# Substitutions in a minibinder against ribosome-binding factor A

A methionine on a loop of ribosome-binding factor A offers a greasy foothold just beside a run of acidic and polar residues. The starting design, a 76-residue minibinder with three helices, gathers several side chains around it and also reaches the target's C-terminal helix. All structures and binding effects described here come from computation, not from experiment.

Target sequence: MANDIKLERAQSTILRELNLILQREFPDSEFVNSISVHEVRLTNDMSQAKVYYSSMDSEANLGDIEEELKEYAKEIRMLLASRVEMRSVPELKFEYDKSLENANKIEEILKEIK

Starting binder: HDERRRRILLKFLIHYYRLRERYGDPDDAFRLVASQARRVAKNRGMGEDDFRERRRLFREYVHRIERYFRRRRRRQ

Modelled complex:
């Protein structure tokens, strides 16, 4: 009960701070500054975090994004460590969010509203 | 051209509702996705006034979809 609440709060905090970091701290990046983080899943000991992301840029190639994320990975984690109050900041594993299944649902709603 | 605008709106809404599941405040989720959309638009050469109008449309459709969901809840 209480551990689940702490875990959920940590995941929400990391999600918000990562989005701010990716958006603001890499103005020279080609792709990293235009991705958004949708979900953060922490292990129970908070040592590892899966970071599910996607890009609004339709011209961005997934491989190029992954390569740029690898290039910035250490700096992203360092910036996160400076922004969150955690004894140990998790290792970050970025995974592309393939679950855009909500797209079909949103399309159906847009047809009904119009 | 209307099809392109519709695709851009759809992409925004998908990202907004995905992110909103994690944010407690829908305004925070909207601002974040709108900021991401603004950066993409700027990188692709869109002017500030053009993006500001697009942002207004994003918010309008979010309100329409929220109304749609409220109406469905009452029927159930």
């Amino acid at each position: 009960m209480a551990n689940d609440i702490k875990l959920e709060r940590a995941q929400s905090t990391i999600l918000r701070e990562l989005n701010l970091i990716l958006q603001r701290e890499f103005p020279d990046s080609e792709f990293v500054n235009s991705i958004s983080v949708h979900e953060v899943r922490l292990t129970n000991d908070m040592s590892q975090a899966k970071v599910y992301y996607s890009s609004m840029d339709s011209e961005a190639n997934l491989g190029d994004i992954e390569e740029e994320l690898k290039e910035y990975a250490k700096e992203i984690r360092m910036l996160l460590a400076s922004r969150v109050e955690m004894r140990s900041v998790p290792e970050l594993k970025f995974e592309y969010d393939k679950s855009l299944e909500n797209a079909n649902k949103i399309e159906e709603i847009l047809k009904e509203i119009k | 051209h209307d099809e392109r605008r519709r695709r851009i709106l759809l992409k925004f809404l998908i990202h907004y509702y995905r992110l909103r599941e994690r944010y407690g405040d829908p305004d925070d989720a909207f601002r974040l996705v709108a900021s991401q959309a603004r950066r993409v638009a700027k990188n692709r050469g869109m002017g500030e006034d053009d993006f500001r109008e697009r942002r207004r449309l994003f918010r309008e459709y979010v309100h329409r979809i929220e109304r749609y969901f409220r109406r469905r809840r009452r029927r159930q």

That methionine is the target's M56. Each trial alters the baseline, meaning the best design so far, and is compared with it.

## Trial 1: L32R/Q36N

This pair in the binder's second helix is predicted to be deleterious. In the baseline, L32 rests against target N19 and Q23, while Q36 lies along target S34, I35 and S36 and hydrogen-bonds to the I35 backbone. The variant cannot be placed reliably on the target, so its contacts are unknown, and neither substitution can be blamed alone.

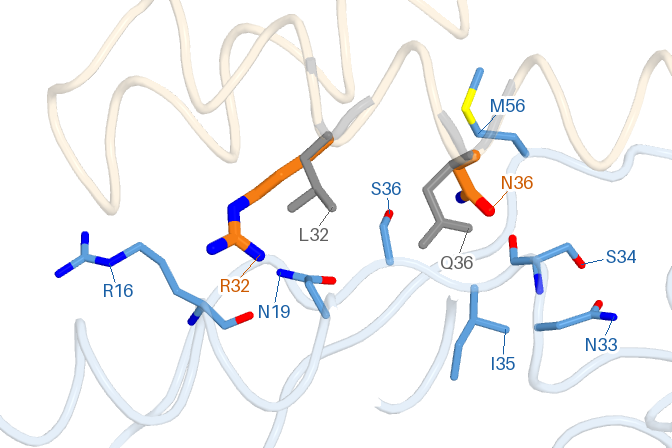
L32R/Q36N is overlaid on the earlier pose near target N19, I35 and S36, with old side chains gray, new ones orange and target residues blue. These views use one predicted model apiece and draw its polar contacts as dashes; the discussion ignores those that don't recur across predictions.

## Trial 2: K11R

K11R, in the first helix, is predicted to be neutral. The lysine leans on target M56. Arginine does too, adding contact with S58 and a hydrogen bond to the S55 backbone, but these bring no evident advantage. K11 stays.

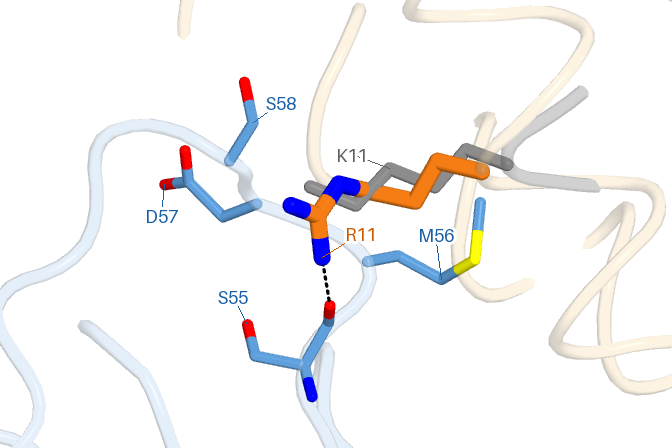
K11R beside the target stretch from S55 to S58.

## Trial 3: A37Y

Predicted affinity is essentially unchanged by A37Y. This second-helix alanine only grazes target M56, whereas tyrosine packs against it. Binder Q36 meanwhile loses touch with target S34, which may offset the added contact. The alanine is retained.

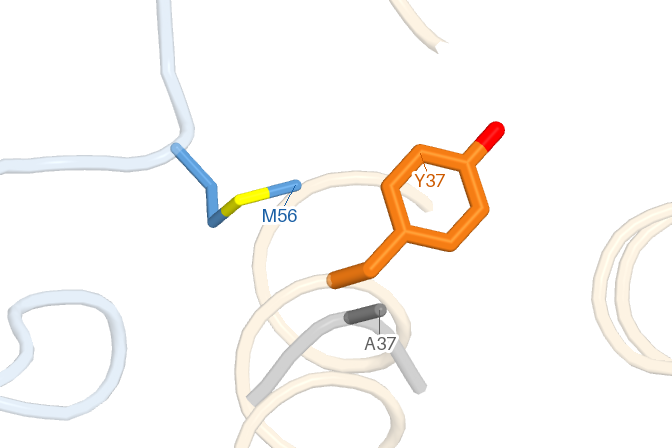
A37Y next to target M56.

## Trial 4: R64V

R64V, in the third helix, scores level with the baseline and is set aside. Both side chains touch target I113, suggesting that a hydrocarbon surface suffices here and the charge is dispensable.

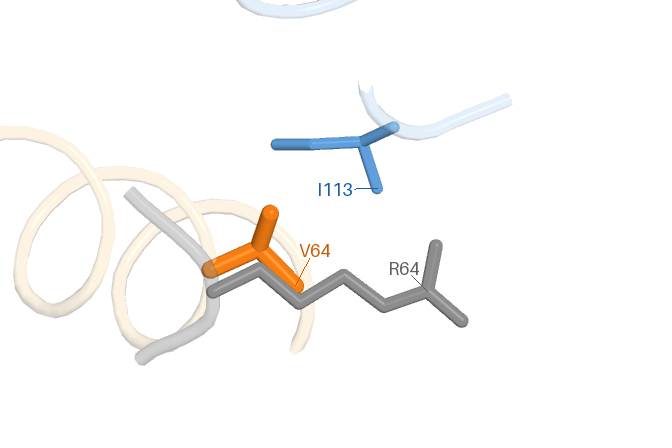
R64V alongside target I113.

## Trial 5: R39N

R39N produces a large predicted gain. The second-helix arginine hydrogen-bonds to the backbone of target Q23 and touches N33. Asparagine keeps both interactions and adds a hydrogen bond to the N33 backbone.

A short amide can donate and accept hydrogen bonds with little flexibility to surrender, which plausibly suits this exposed backbone. The first helix also picks up contacts, binder L10 with target A103 and binder H15 with target L100. The variant becomes the baseline.

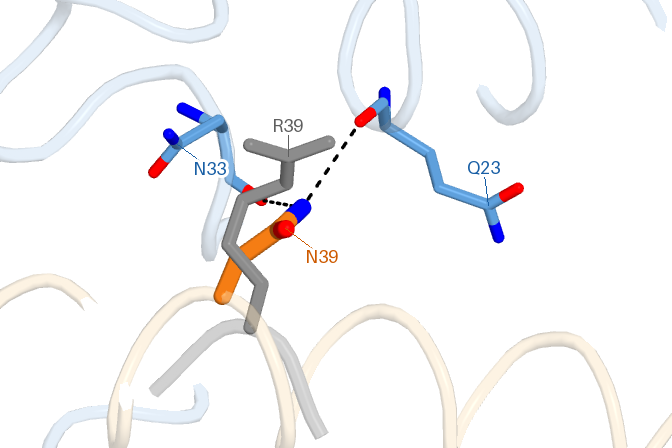
R39N with target Q23 and N33.

## Trial 6: Y68W

Y68W makes no real difference to predicted binding. Either third-helix aromatic covers target I109, E112 and I113 and hydrogen-bonds to E112. The larger ring finds no new partner, and Y68 remains.

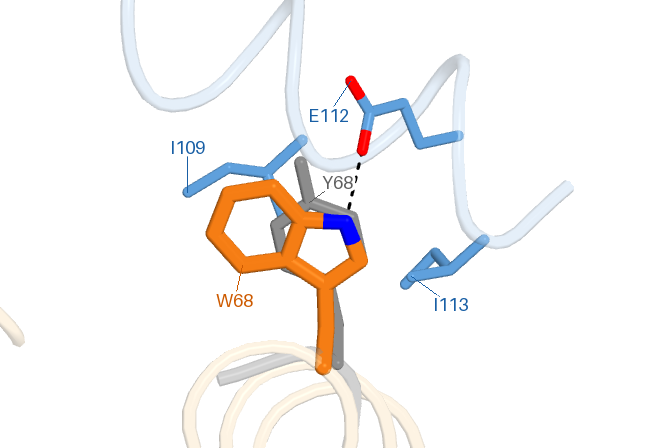
Y68W against target I109, E112 and I113.

## Trial 7: N43S

N43S is predicted to diminish binding. One helical turn beyond binder N39, this asparagine hydrogen-bonds to target N33 and the backbone of E30. Serine makes no persistent contact, probably because it is too short to reach the loop. Binder I14 and H15 also lose contact with target L100. The baseline keeps N43.

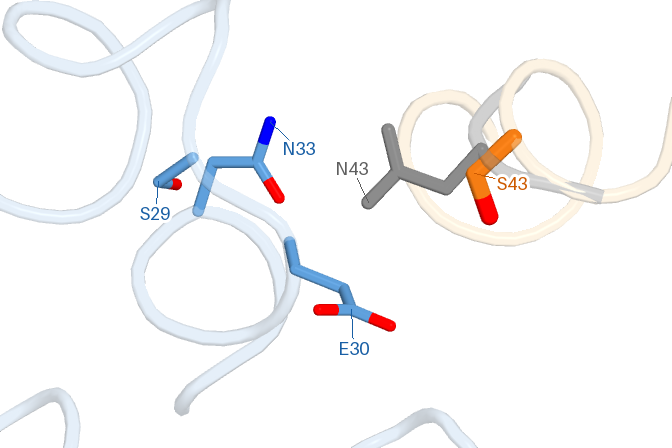
N43S near target S29, E30 and N33.

## Trial 8: F69Y

The predicted effect of F69Y is neutral. With or without the hydroxyl, this third-helix ring sits on target I109, and the extra polar group finds no hydrogen bond across the interface. Phenylalanine carries on.

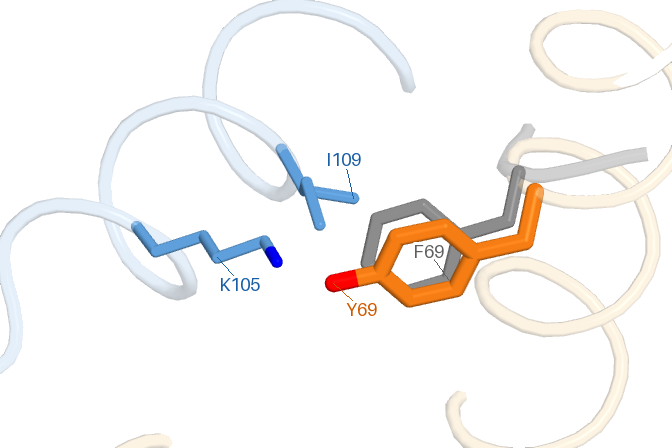
F69Y near target K105 and I109.

## Trial 9: N39Y

N39Y brings a large predicted loss and is discarded. Tyrosine still hydrogen-bonds to the backbone of target Q23, touches N33 and even reaches P27, but the bond to the N33 backbone disappears. Binder L10, H15 and V40 each lose a contact too.

Arginine and tyrosine are both bigger than asparagine, and both miss the N33 backbone. A compact side chain that bridges the two backbone sites seems to be what matters.

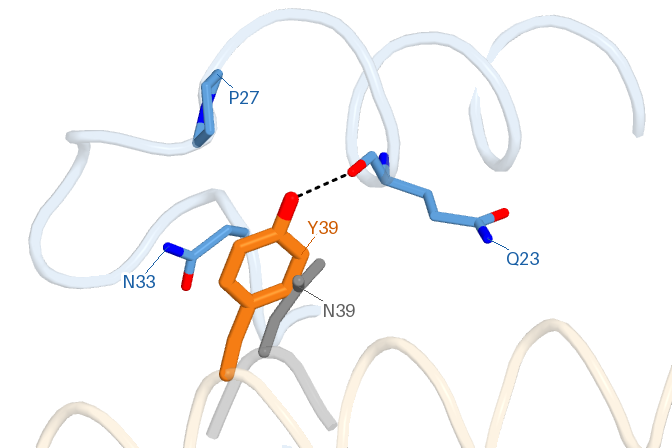
N39Y among target Q23, P27 and N33.

## Trial 10: I14V

I14V scores above the baseline and replaces it. The first-helix isoleucine contacts target L100 and A103. Valine, though a carbon smaller, keeps both and adds I106, while binder L10 trades target A103 for L110. Trimming the side chain may let the helix settle more snugly on this hydrophobic surface.

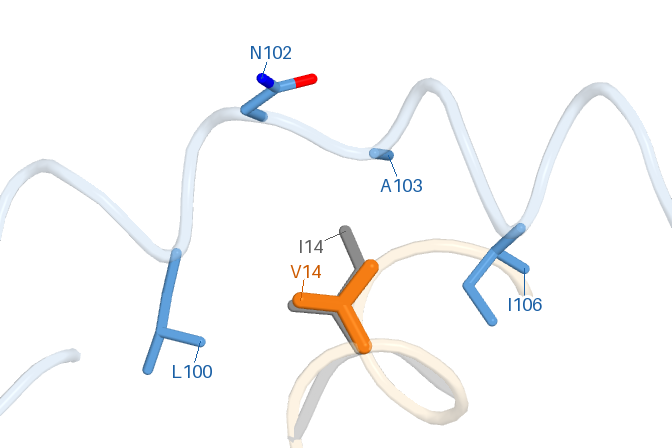
I14V facing target L100, N102, A103 and I106.

## Trial 11: V40A

Predicted affinity is higher with V40A. The second-helix valine touches target S34, M56 and D57, and alanine keeps only M56 and D57. Elsewhere, binder H15 gains a hydrogen bond to target S54 and binder Q36 gains one to target N19, although binder S35 loses its bond to target Q23.

Less bulk may allow a better fit against the loop, and alanine also favors helices more than valine does. V40A joins the baseline.

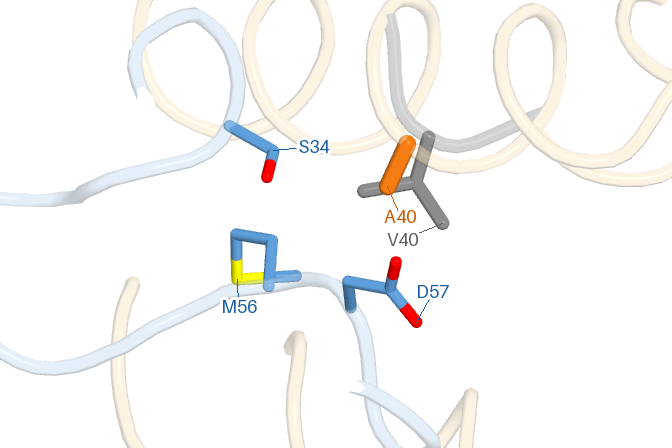
V40A beside target S34, M56 and D57.

## Trial 12: R67I

R67I leaves predicted binding about where it was. Neither side chain at this third-helix position makes lasting contact with the target, which fits the indifferent result. R67 stays.

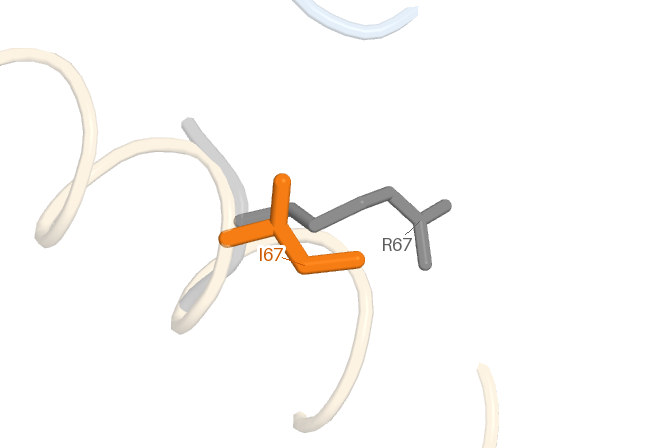
R67I, with no target residue close enough to draw.

## Trial 13: L13F/R22Q

Together, these first-helix substitutions score below the baseline, and both are dropped. Binder L13 spans target I106 and L110, but phenylalanine touches only L110. Binder R22 forms a salt bridge with target E39 and a hydrogen bond to the H38 backbone; glutamine loses both and keeps just the contact with target L15. Either the poorer packing or the missing charge could explain the result.

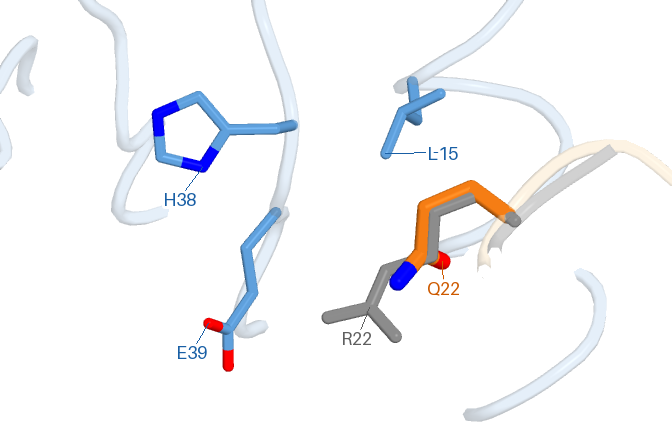
The R22Q substitution with target L15, H38 and E39.

## Trial 14: H15A/D28E

H15A/D28E is predicted to boost binding. In the first helix, H15 hydrogen-bonds to target S54 and touches M56 and L100, while alanine retains only M56. In the second helix, D28 has no stable partner, but the longer glutamate forms a salt bridge with target R16. Binder Y23 also gains hydrogen bonds to target R16 and N19.

The new charge pair could be responsible, or removing the histidine could let the binder reseat itself. The trial cannot separate these effects, and both substitutions are carried forward.

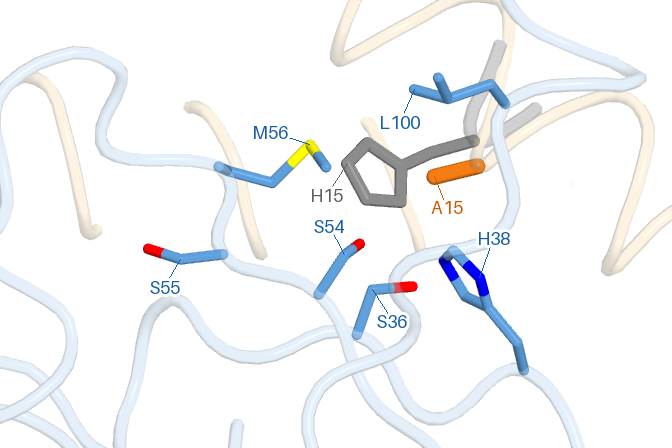
The H15A substitution near target H38, S54, M56 and L100.

## Trial 15: A40E

A40E is a predicted loss, so alanine stays. Glutamate still touches target M56 and D57, but brings its negative charge close to that of D57. Repulsion is a likely cost, and size may be another, since valine also scores below alanine here.

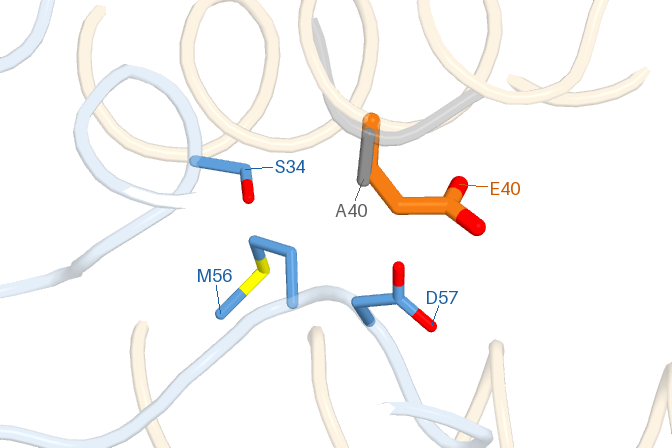
A40E near target S34, M56 and D57.

## Trial 16: R18K

R18K is predicted to be neutral. The first-helix arginine lies on target H38 and forms salt bridges with E39 and D97. Lysine gives up E39 but keeps the others, adding contact with target N102 and a hydrogen bond to S99. The exchange looks even, and R18 is retained.

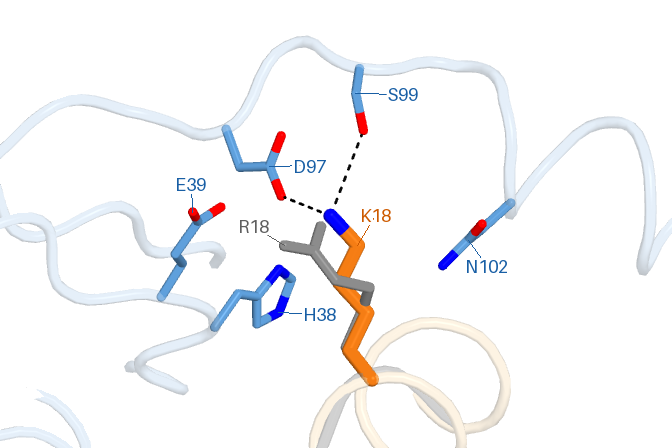
R18K among target H38, E39, D97, S99 and N102.

## Trial 17: L19I

L19I scores on a par with the baseline and is not adopted. This first-helix leucine only brushes target L15, N19, S36 and V37, and isoleucine brushes all but L15. Such light contact probably leaves little to gain or lose from different branching.

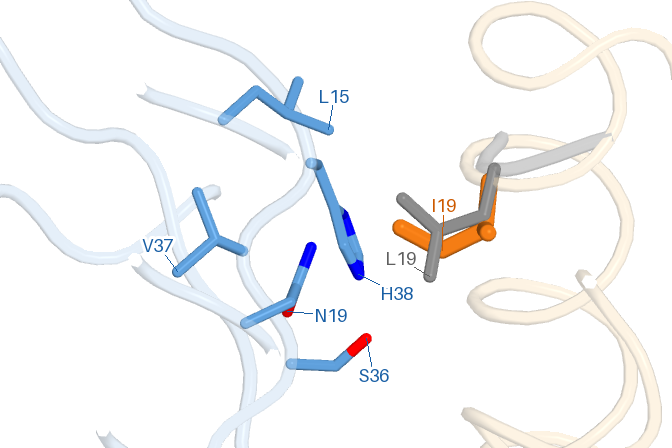
L19I near target L15, N19, S36 and V37.

## The final design

The best design overall is the one from trial 14, carrying I14V/H15A/D28E/R39N/V40A. It scores far above the start in predicted binding, and its interface is modelled with confidence.

Final binder: HDERRRRILLKFLVAYYRLRERYGDPDEAFRLVASQARNAAKNRGMGEDDFRERRRLFREYVHRIERYFRRRRRRQ

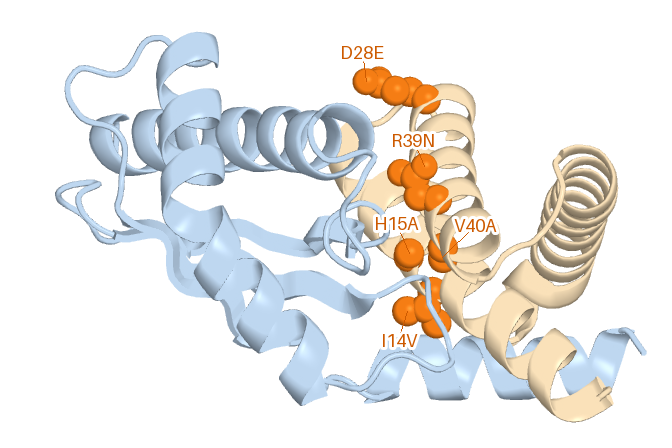
The final complex, with the target pale blue, the binder pale orange and side chains that differ from the start as orange spheres.

## What this target wants

The predictions favor short amides at binder positions 39 and 43, where they hydrogen-bond to the target around Q23, E30 and N33. Against target M56 and D57, they favor alanine at binder position 40. Alanine at 15 also fits, though its benefit is seen only together with glutamate at 28, which pairs with target R16.

Along the target's C-terminal helix, the models favor hydrophobic cover from A103 to I113: leucines at binder positions 10 and 13, a compact valine at 14, and Y61, I65, Y68 and F69 from the third helix. Positive side chains at binder 18 and 22 complement target E39 and D97, while binder L32 and Q36 meet the polar patch around target N19 and Q23.

The predictions argue against long or bulky residues at binder position 39, serine at 43, an acid at 40, and the pairs L32R/Q36N and L13F/R22Q. Enlarging side chains at 11, 37 or 68 brings no predicted reward, so a close fit appears to count for more than added bulk.